User: The target is calmodulin from Alexandrium: MSVDILTSEQKEEFRRVFNLFDKDGDGTIVTSNLGQVMRCLGLNPTDAELKQYIAESDENCDGILEFESEFLPLMARKCRDIDDEDDLIQAFVPFDREGNGSIQIAEFRHLMTTLGDELDEDEVDKMIEAVGCDNEGRIDYREFIRLCLSNCDVYH
The starting binder is: MSRLKRRAERRVEAFRRRLERMDDSDDPKVRRIRRRNLRRLERFQRRIDEIDDDEDGEFRLIHIMLGIKLSPFLIRLLLN
Where do they meet?

Advisor: The binder's third helix lies in a hydrophobic groove lined by the target's L88, F92, M112, M127, F144 and C148. Arginines on its first two helices reach the acidic rim, including the target's D84, D87, D117 and E123. Every structure and outcome here is a computational prediction, not an assay result.

User: The first trial changes the binder's L70, which touches the target's M112, M127, F144 and C148. Would L70I outcompete the starting design?

Advisor: Yes, plausibly it would, so it becomes the working design. Isoleucine keeps those contacts except M112. Its branched shape may fit the groove better, though the contacts alone don't explain the gain.

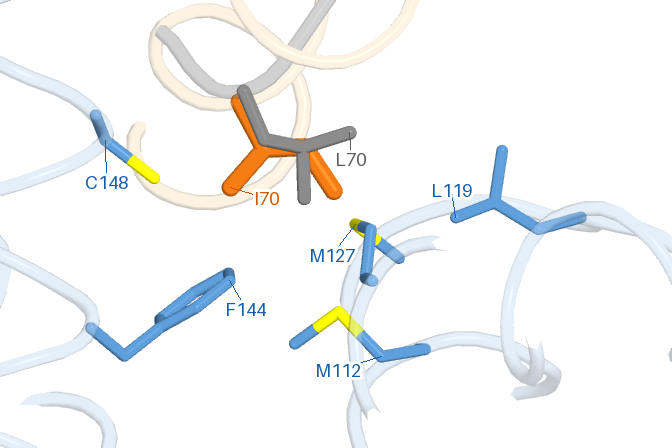
L70I beside the target's M112, M127, F144 and C148, with the old side chain gray, the new orange and target residues blue. These views use one predicted model apiece and draw its polar contacts as dashes; the text counts only contacts that most of the models share.

User: Describe the change in predicted affinity from R18Y with L77N. R18 hydrogen-bonds to the target's C152 backbone, and L77 rests on its K126, M127 and A130.

Advisor: Predicted affinity falls, and no reliable pose emerges. Polar asparagine probably suits that greasy patch poorly, but R18Y may contribute.

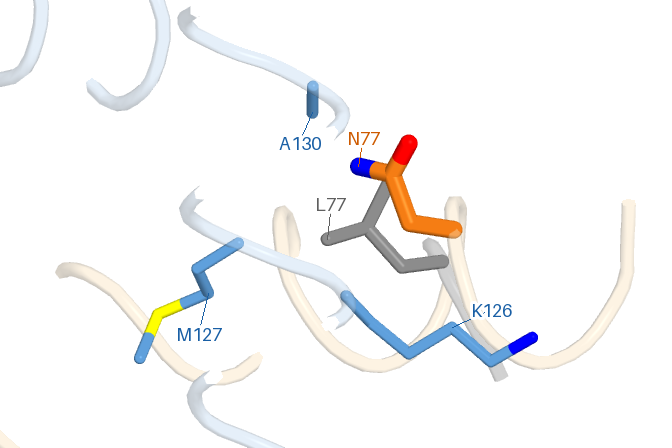
L77N with the target's K126, M127 and A130.

User: Tell me whether R43I, F44W, P72K and L74P affect binding. R43 and F44 meet the target's D117, L74 touches its L119 and E123, and P72 has no steady partner.

Advisor: They seem to: predicted binding weakens. The binder docks differently, with W44 on the target's L149, K72 pairing with its D117, P74 on its D87, L88 and A91, and I43 free. A proline at 74 may distort the binding helix.

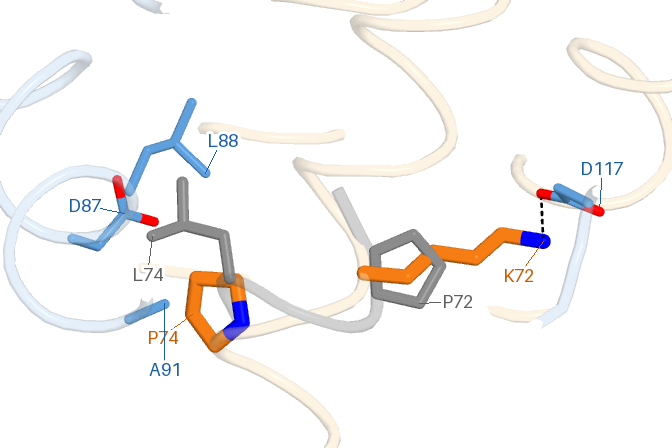
L74P and P72K near the target's D87, L88, A91 and D117, with the old binder laid onto the new pose.

User: Would R11E, R36T, L66I and L78A beat the working design? The arginines pair with the target's D84 and E123, L66 nestles around its L88 and F92, and L78 touches its K126.

Advisor: No, plausibly the variant would lose badly. It has no dependable pose. Removing those salt bridges and putting glutamate near an aspartate could be costly, though no change is isolated.

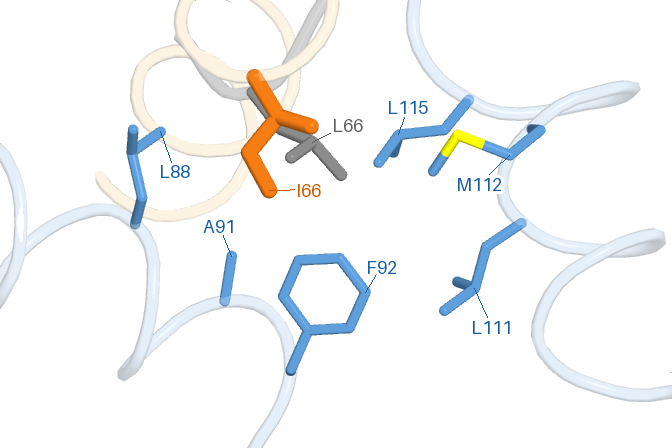
L66I among the target's L88, A91, F92, L111 and M112.

User: What happens to predicted affinity with R36E, F44M, F59V and H63D? In order, the old residues meet the target's E123, its D117, faintly its P94 and L115, and its A91, L111 and L115.

Advisor: It falls sharply, and the placement is uncertain. Likely suspects are glutamate facing the acidic rim and aspartate entering a hydrophobic pocket.

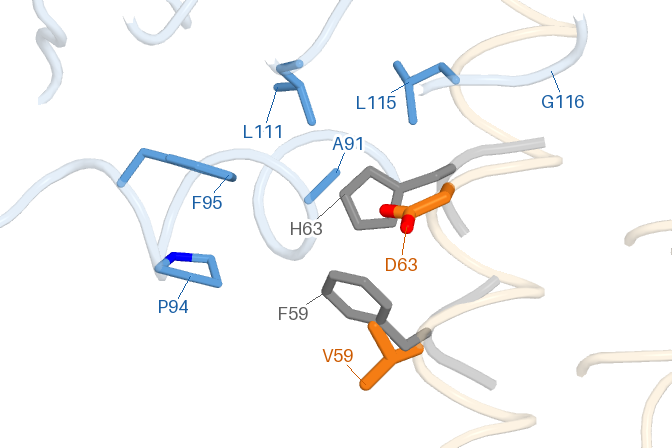
H63D and F59V near the target's A91, P94, L111 and L115.

User: Do H63W and P72Q affect binding? H63 touches the target's A91, L111 and L115 and hydrogen-bonds to the A91 backbone; P72 has no regular contact.

Advisor: They seem to: predicted binding improves, and both carry forward. W63 keeps those contacts and adds the target's F92 and M112, while Q72 only grazes its N44. Tryptophan probably fills the pocket better, though removing proline may also steady the helix.

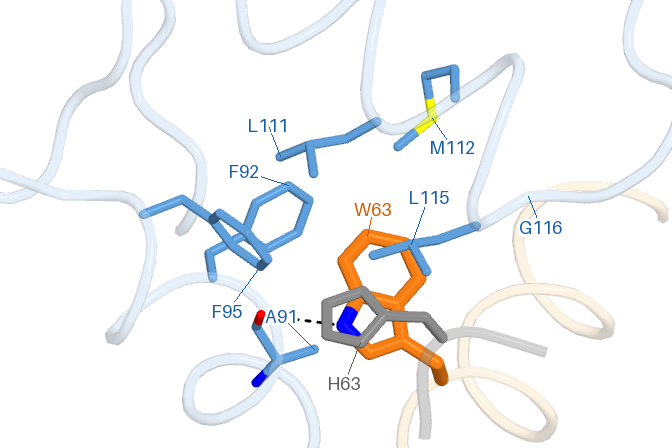
H63W among the target's A91, F92, L111, M112 and L115.

User: Would V12A with R18M outcompete the working design? Neither old residue now holds a steady target contact.

Advisor: No, plausibly it would lose. Neither replacement engages the target either. The binder's R10 and R11 release the target's D81 while R7 and R11 pair with its D84, a reshuffle that offers no clear explanation.

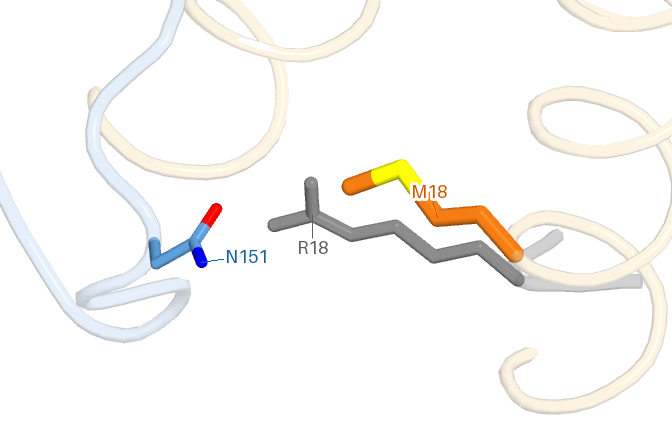
R18M with the target's N151.

User: Describe the predicted effect of R17D, W63I, K69F and F73V. R17 pairs with the target's E49, W63 fills the pocket by its F92, K69 meets its D83 and L149, and F73 touches its M127, F144, L147 and C148.

Advisor: Predicted affinity drops steeply, with no trustworthy pose. Shrinking both aromatics probably leaves the groove underfilled, and the charge changes may add to the loss.

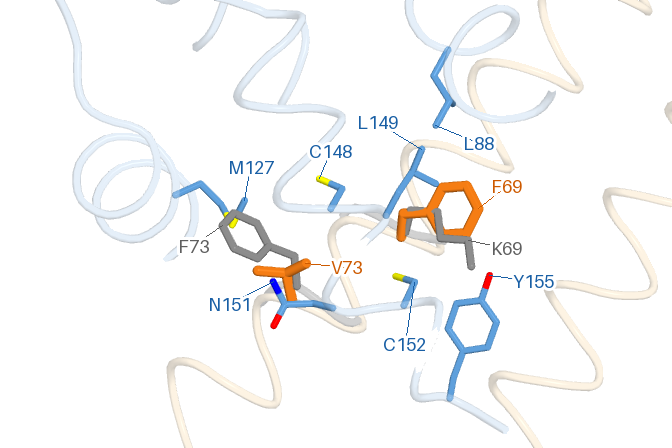
K69F and F73V near the target's L88, M127, C148 and L149.

User: Tell me whether F59L alone matters. F59 leans on the target's F95.

Advisor: It seems to: predicted binding weakens greatly. Leucine makes no lasting contact, and the pose shifts. The ring may brace this end of the helix, although its modest contact hardly explains so large a loss.

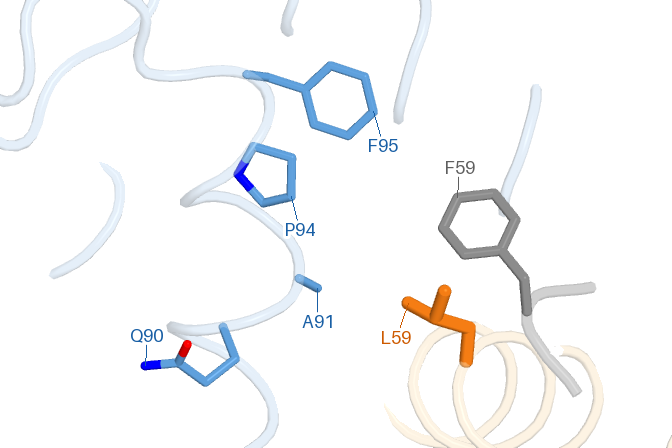
F59L near the target's A91, P94 and F95.

User: Would R7Y, A14G, R40K and F73Y win out? R7 and R40 pair with the target's D87 and E123, A14 brushes its N44, and F73 sits by its M127 and F144.

Advisor: No, plausibly they would lose by a wide margin. No pose is convincing. A lost salt bridge, a helix-loosening glycine and a hydroxyl in the groove are all possible causes.

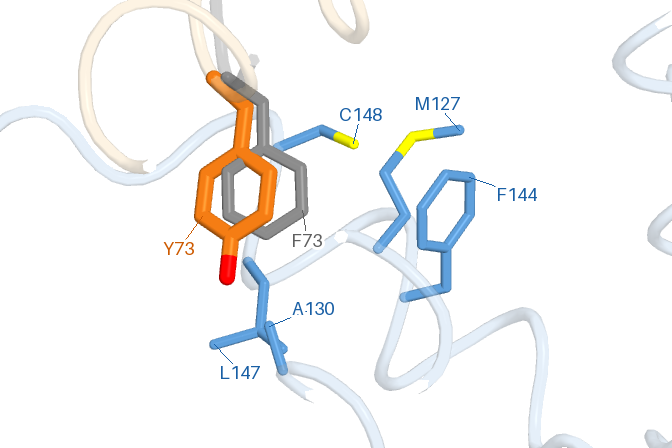
F73Y near the target's M127, F144, L147 and C148, with the variant laid onto the earlier design's pose.

User: How does predicted affinity respond to R18M, D56A, K69L and R76F? R18 and D56 lack steady partners. K69 meets the target's D83 and L149, and R76 hydrogen-bonds to its L147, S150 and N151.

Advisor: It rises, and all four join the working design. M18 touches the target's Y155, L69 its L149 and C152, and F76 its N151 and V154; A56 stays free. Hydrophobic packing along the target's tail probably outweighs the lost polar bonds. R18M was part of a losing pair earlier, so its own contribution is unclear.

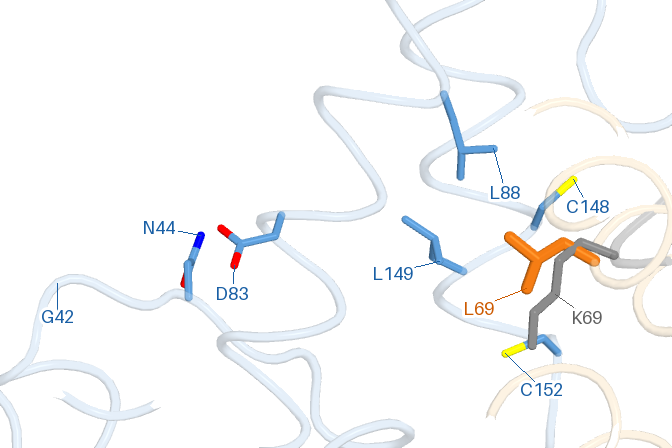
K69L near the target's D83, L88, L149 and C152.

User: Do R7P, A14G, F73Y and L77V alter binding? R7 pairs with the target's D84 and D87, A14 grazes its D153, F73 reaches its F144 and L147, and L77 covers its K126, M127 and A130.

Advisor: They seem to: predicted binding weakens. P7 loses the salt bridges, G14 makes no steady contact, Y73 leaves the target's F144 and L147, and V77 retains only its A130. Thinner groove packing is one likely cause.

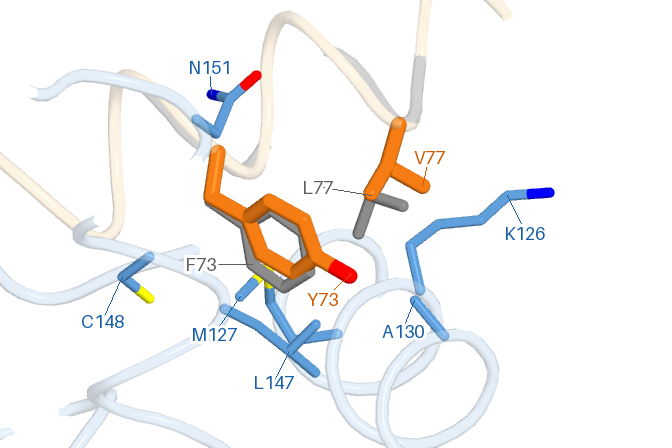
F73Y and L77V near the target's M127, A130, L147 and C148, with the old binder laid onto the new pose.

User: Would R40M with L69I outcompete the working design? R40 bonds to the target's E123 and E118 backbone, and L69 touches its L149 and C152.

Advisor: Plausibly not; they look evenly matched, so the working design stays. M40 loses its partners, while I69 settles on the target's C148 and L149. That salt bridge may be dispensable, or small packing gains may offset its loss.

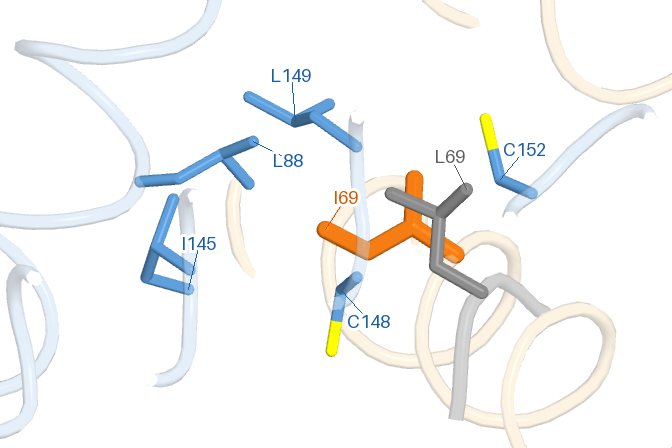
L69I near the target's C148, L149 and C152.

User: Describe the change in predicted affinity from D23E, S25D, G67F and L78F. D23 and G67 have no steady partners, S25 skims the target's Y155, and L78 touches its K126.

Advisor: Predicted affinity rises, and all four are kept. F67 reaches the target's M112, L115, G116 and L119, F78 adds its E123, and D25 hydrogen-bonds to its Y155; E23 stays free. Filling the space beside glycine looks the likeliest reason, though that change isn't tested alone.

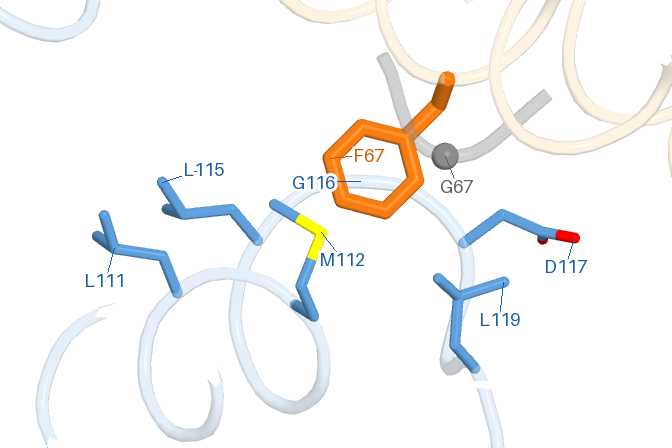
G67F against the target's M112, L115, G116 and L119.

User: Tell me whether L69M and L74F affect binding. L69 rests on the target's L149 and C152, and L74 on its L119, E123 and M127.

Advisor: They seem to: predicted binding weakens drastically, leaving no reliable pose. A ring at 74 may crowd the groove, but methionine at 69 could share the blame.

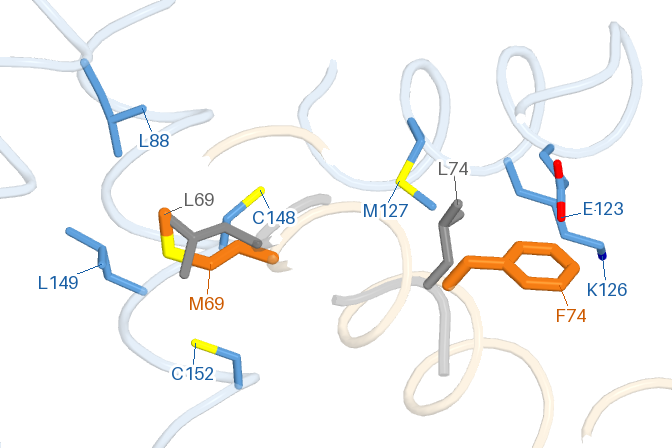
L69M and L74F near the target's E123, M127, L149 and C152.

User: Would R11K, Q72W, F76Y and F78E beat the working design? R11 pairs with the target's D84, Q72 bonds to its C152 backbone, F76 touches its N151 and V154, and F78 its E123 and K126.

Advisor: No, plausibly they would lose. The pose shifts, though K11 keeps its salt bridge. W72 lies along the target's tail, and Y76 bonds to its N151 but leaves its V154. E78 pairs with the target's K126 yet approaches its E123, where repulsion may hurt.

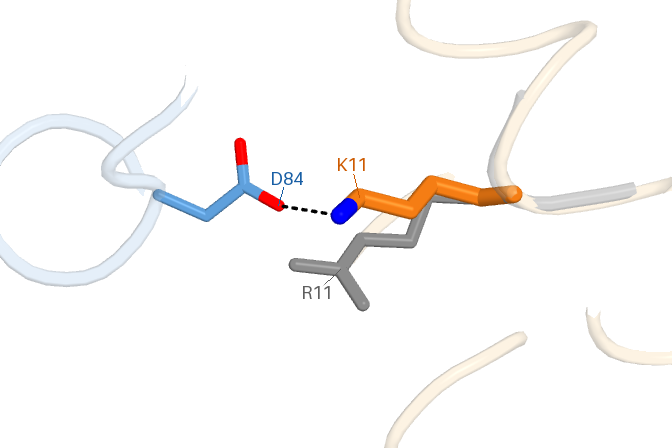
R11K with the target's D84, the old binder laid onto the new pose.

User: What does R21G do to predicted affinity? R21 forms a salt bridge with the target's D153.

Advisor: Predicted affinity falls. Glycine cannot make that bridge and may also loosen the binder's first helix.

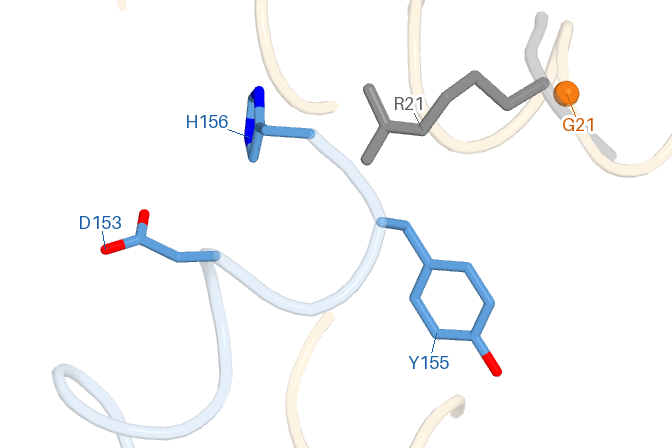
R21G near the target's D153, Y155 and H156.

User: Do R6M, I62L, F67E and L77Y affect binding? R6 has no steady partner, I62 touches the target's D87 and L88, F67 its M112, L115, G116 and L119, and L77 its K126, M127 and A130.

Advisor: They seem to: predicted binding weakens. M6 stays free and L62 keeps the same partners, but Y77 retains only the target's A130. E67 bonds to the backbone of its D117 and E118, probably a poor trade for hydrophobic packing.

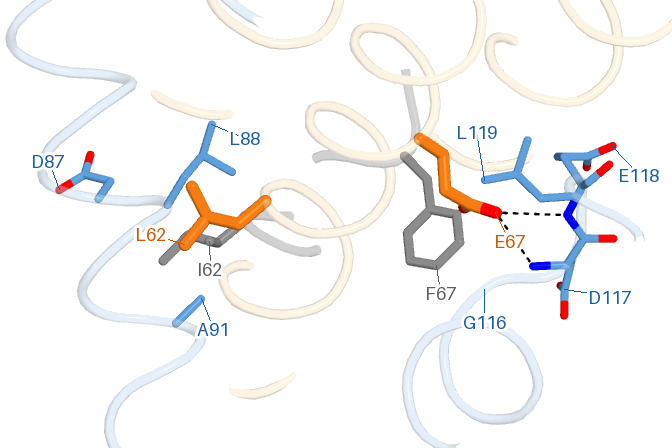
F67E and I62L near the target's D87, L88, G116 and E118.

User: Which design is best overall?

Advisor: The one combining L70I, H63W, P72Q, R18M, D56A, K69L, R76F, D23E, S25D, G67F and L78F. It is predicted to bind far better than the start, with a confidently modelled interface: MSRLKRRAERRVEAFRRMLERMEDDDDPKVRRIRRRNLRRLERFQRRIDEIDDDEAGEFRLIWIMLFILISQFLIFLFLN

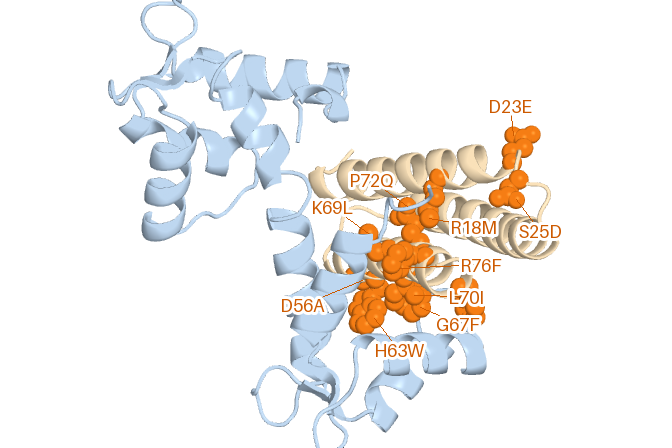
The final complex, target pale blue and binder pale orange, with side chains that differ from the start as orange spheres.

User: What does this target want from a binder?

Advisor: The predictions favor a hydrophobic third helix filling the groove: aromatics at binder positions 63, 67 and 73, isoleucine at 70, leucine at 66, 74 and 77, and leucine or isoleucine at 69. Phenylalanines at 59, 76 and 78 suit the edges. Around that core, they favor arginines at 7, 11, 21 and 36 facing the target's acidic residues.

They disfavor acidic side chains in the groove or facing the rim, smaller or more polar residues at 73 and 77, and new prolines or glycines in helices. Most of this comes from grouped changes; only the preferences for I70, F59 and R21 are isolated.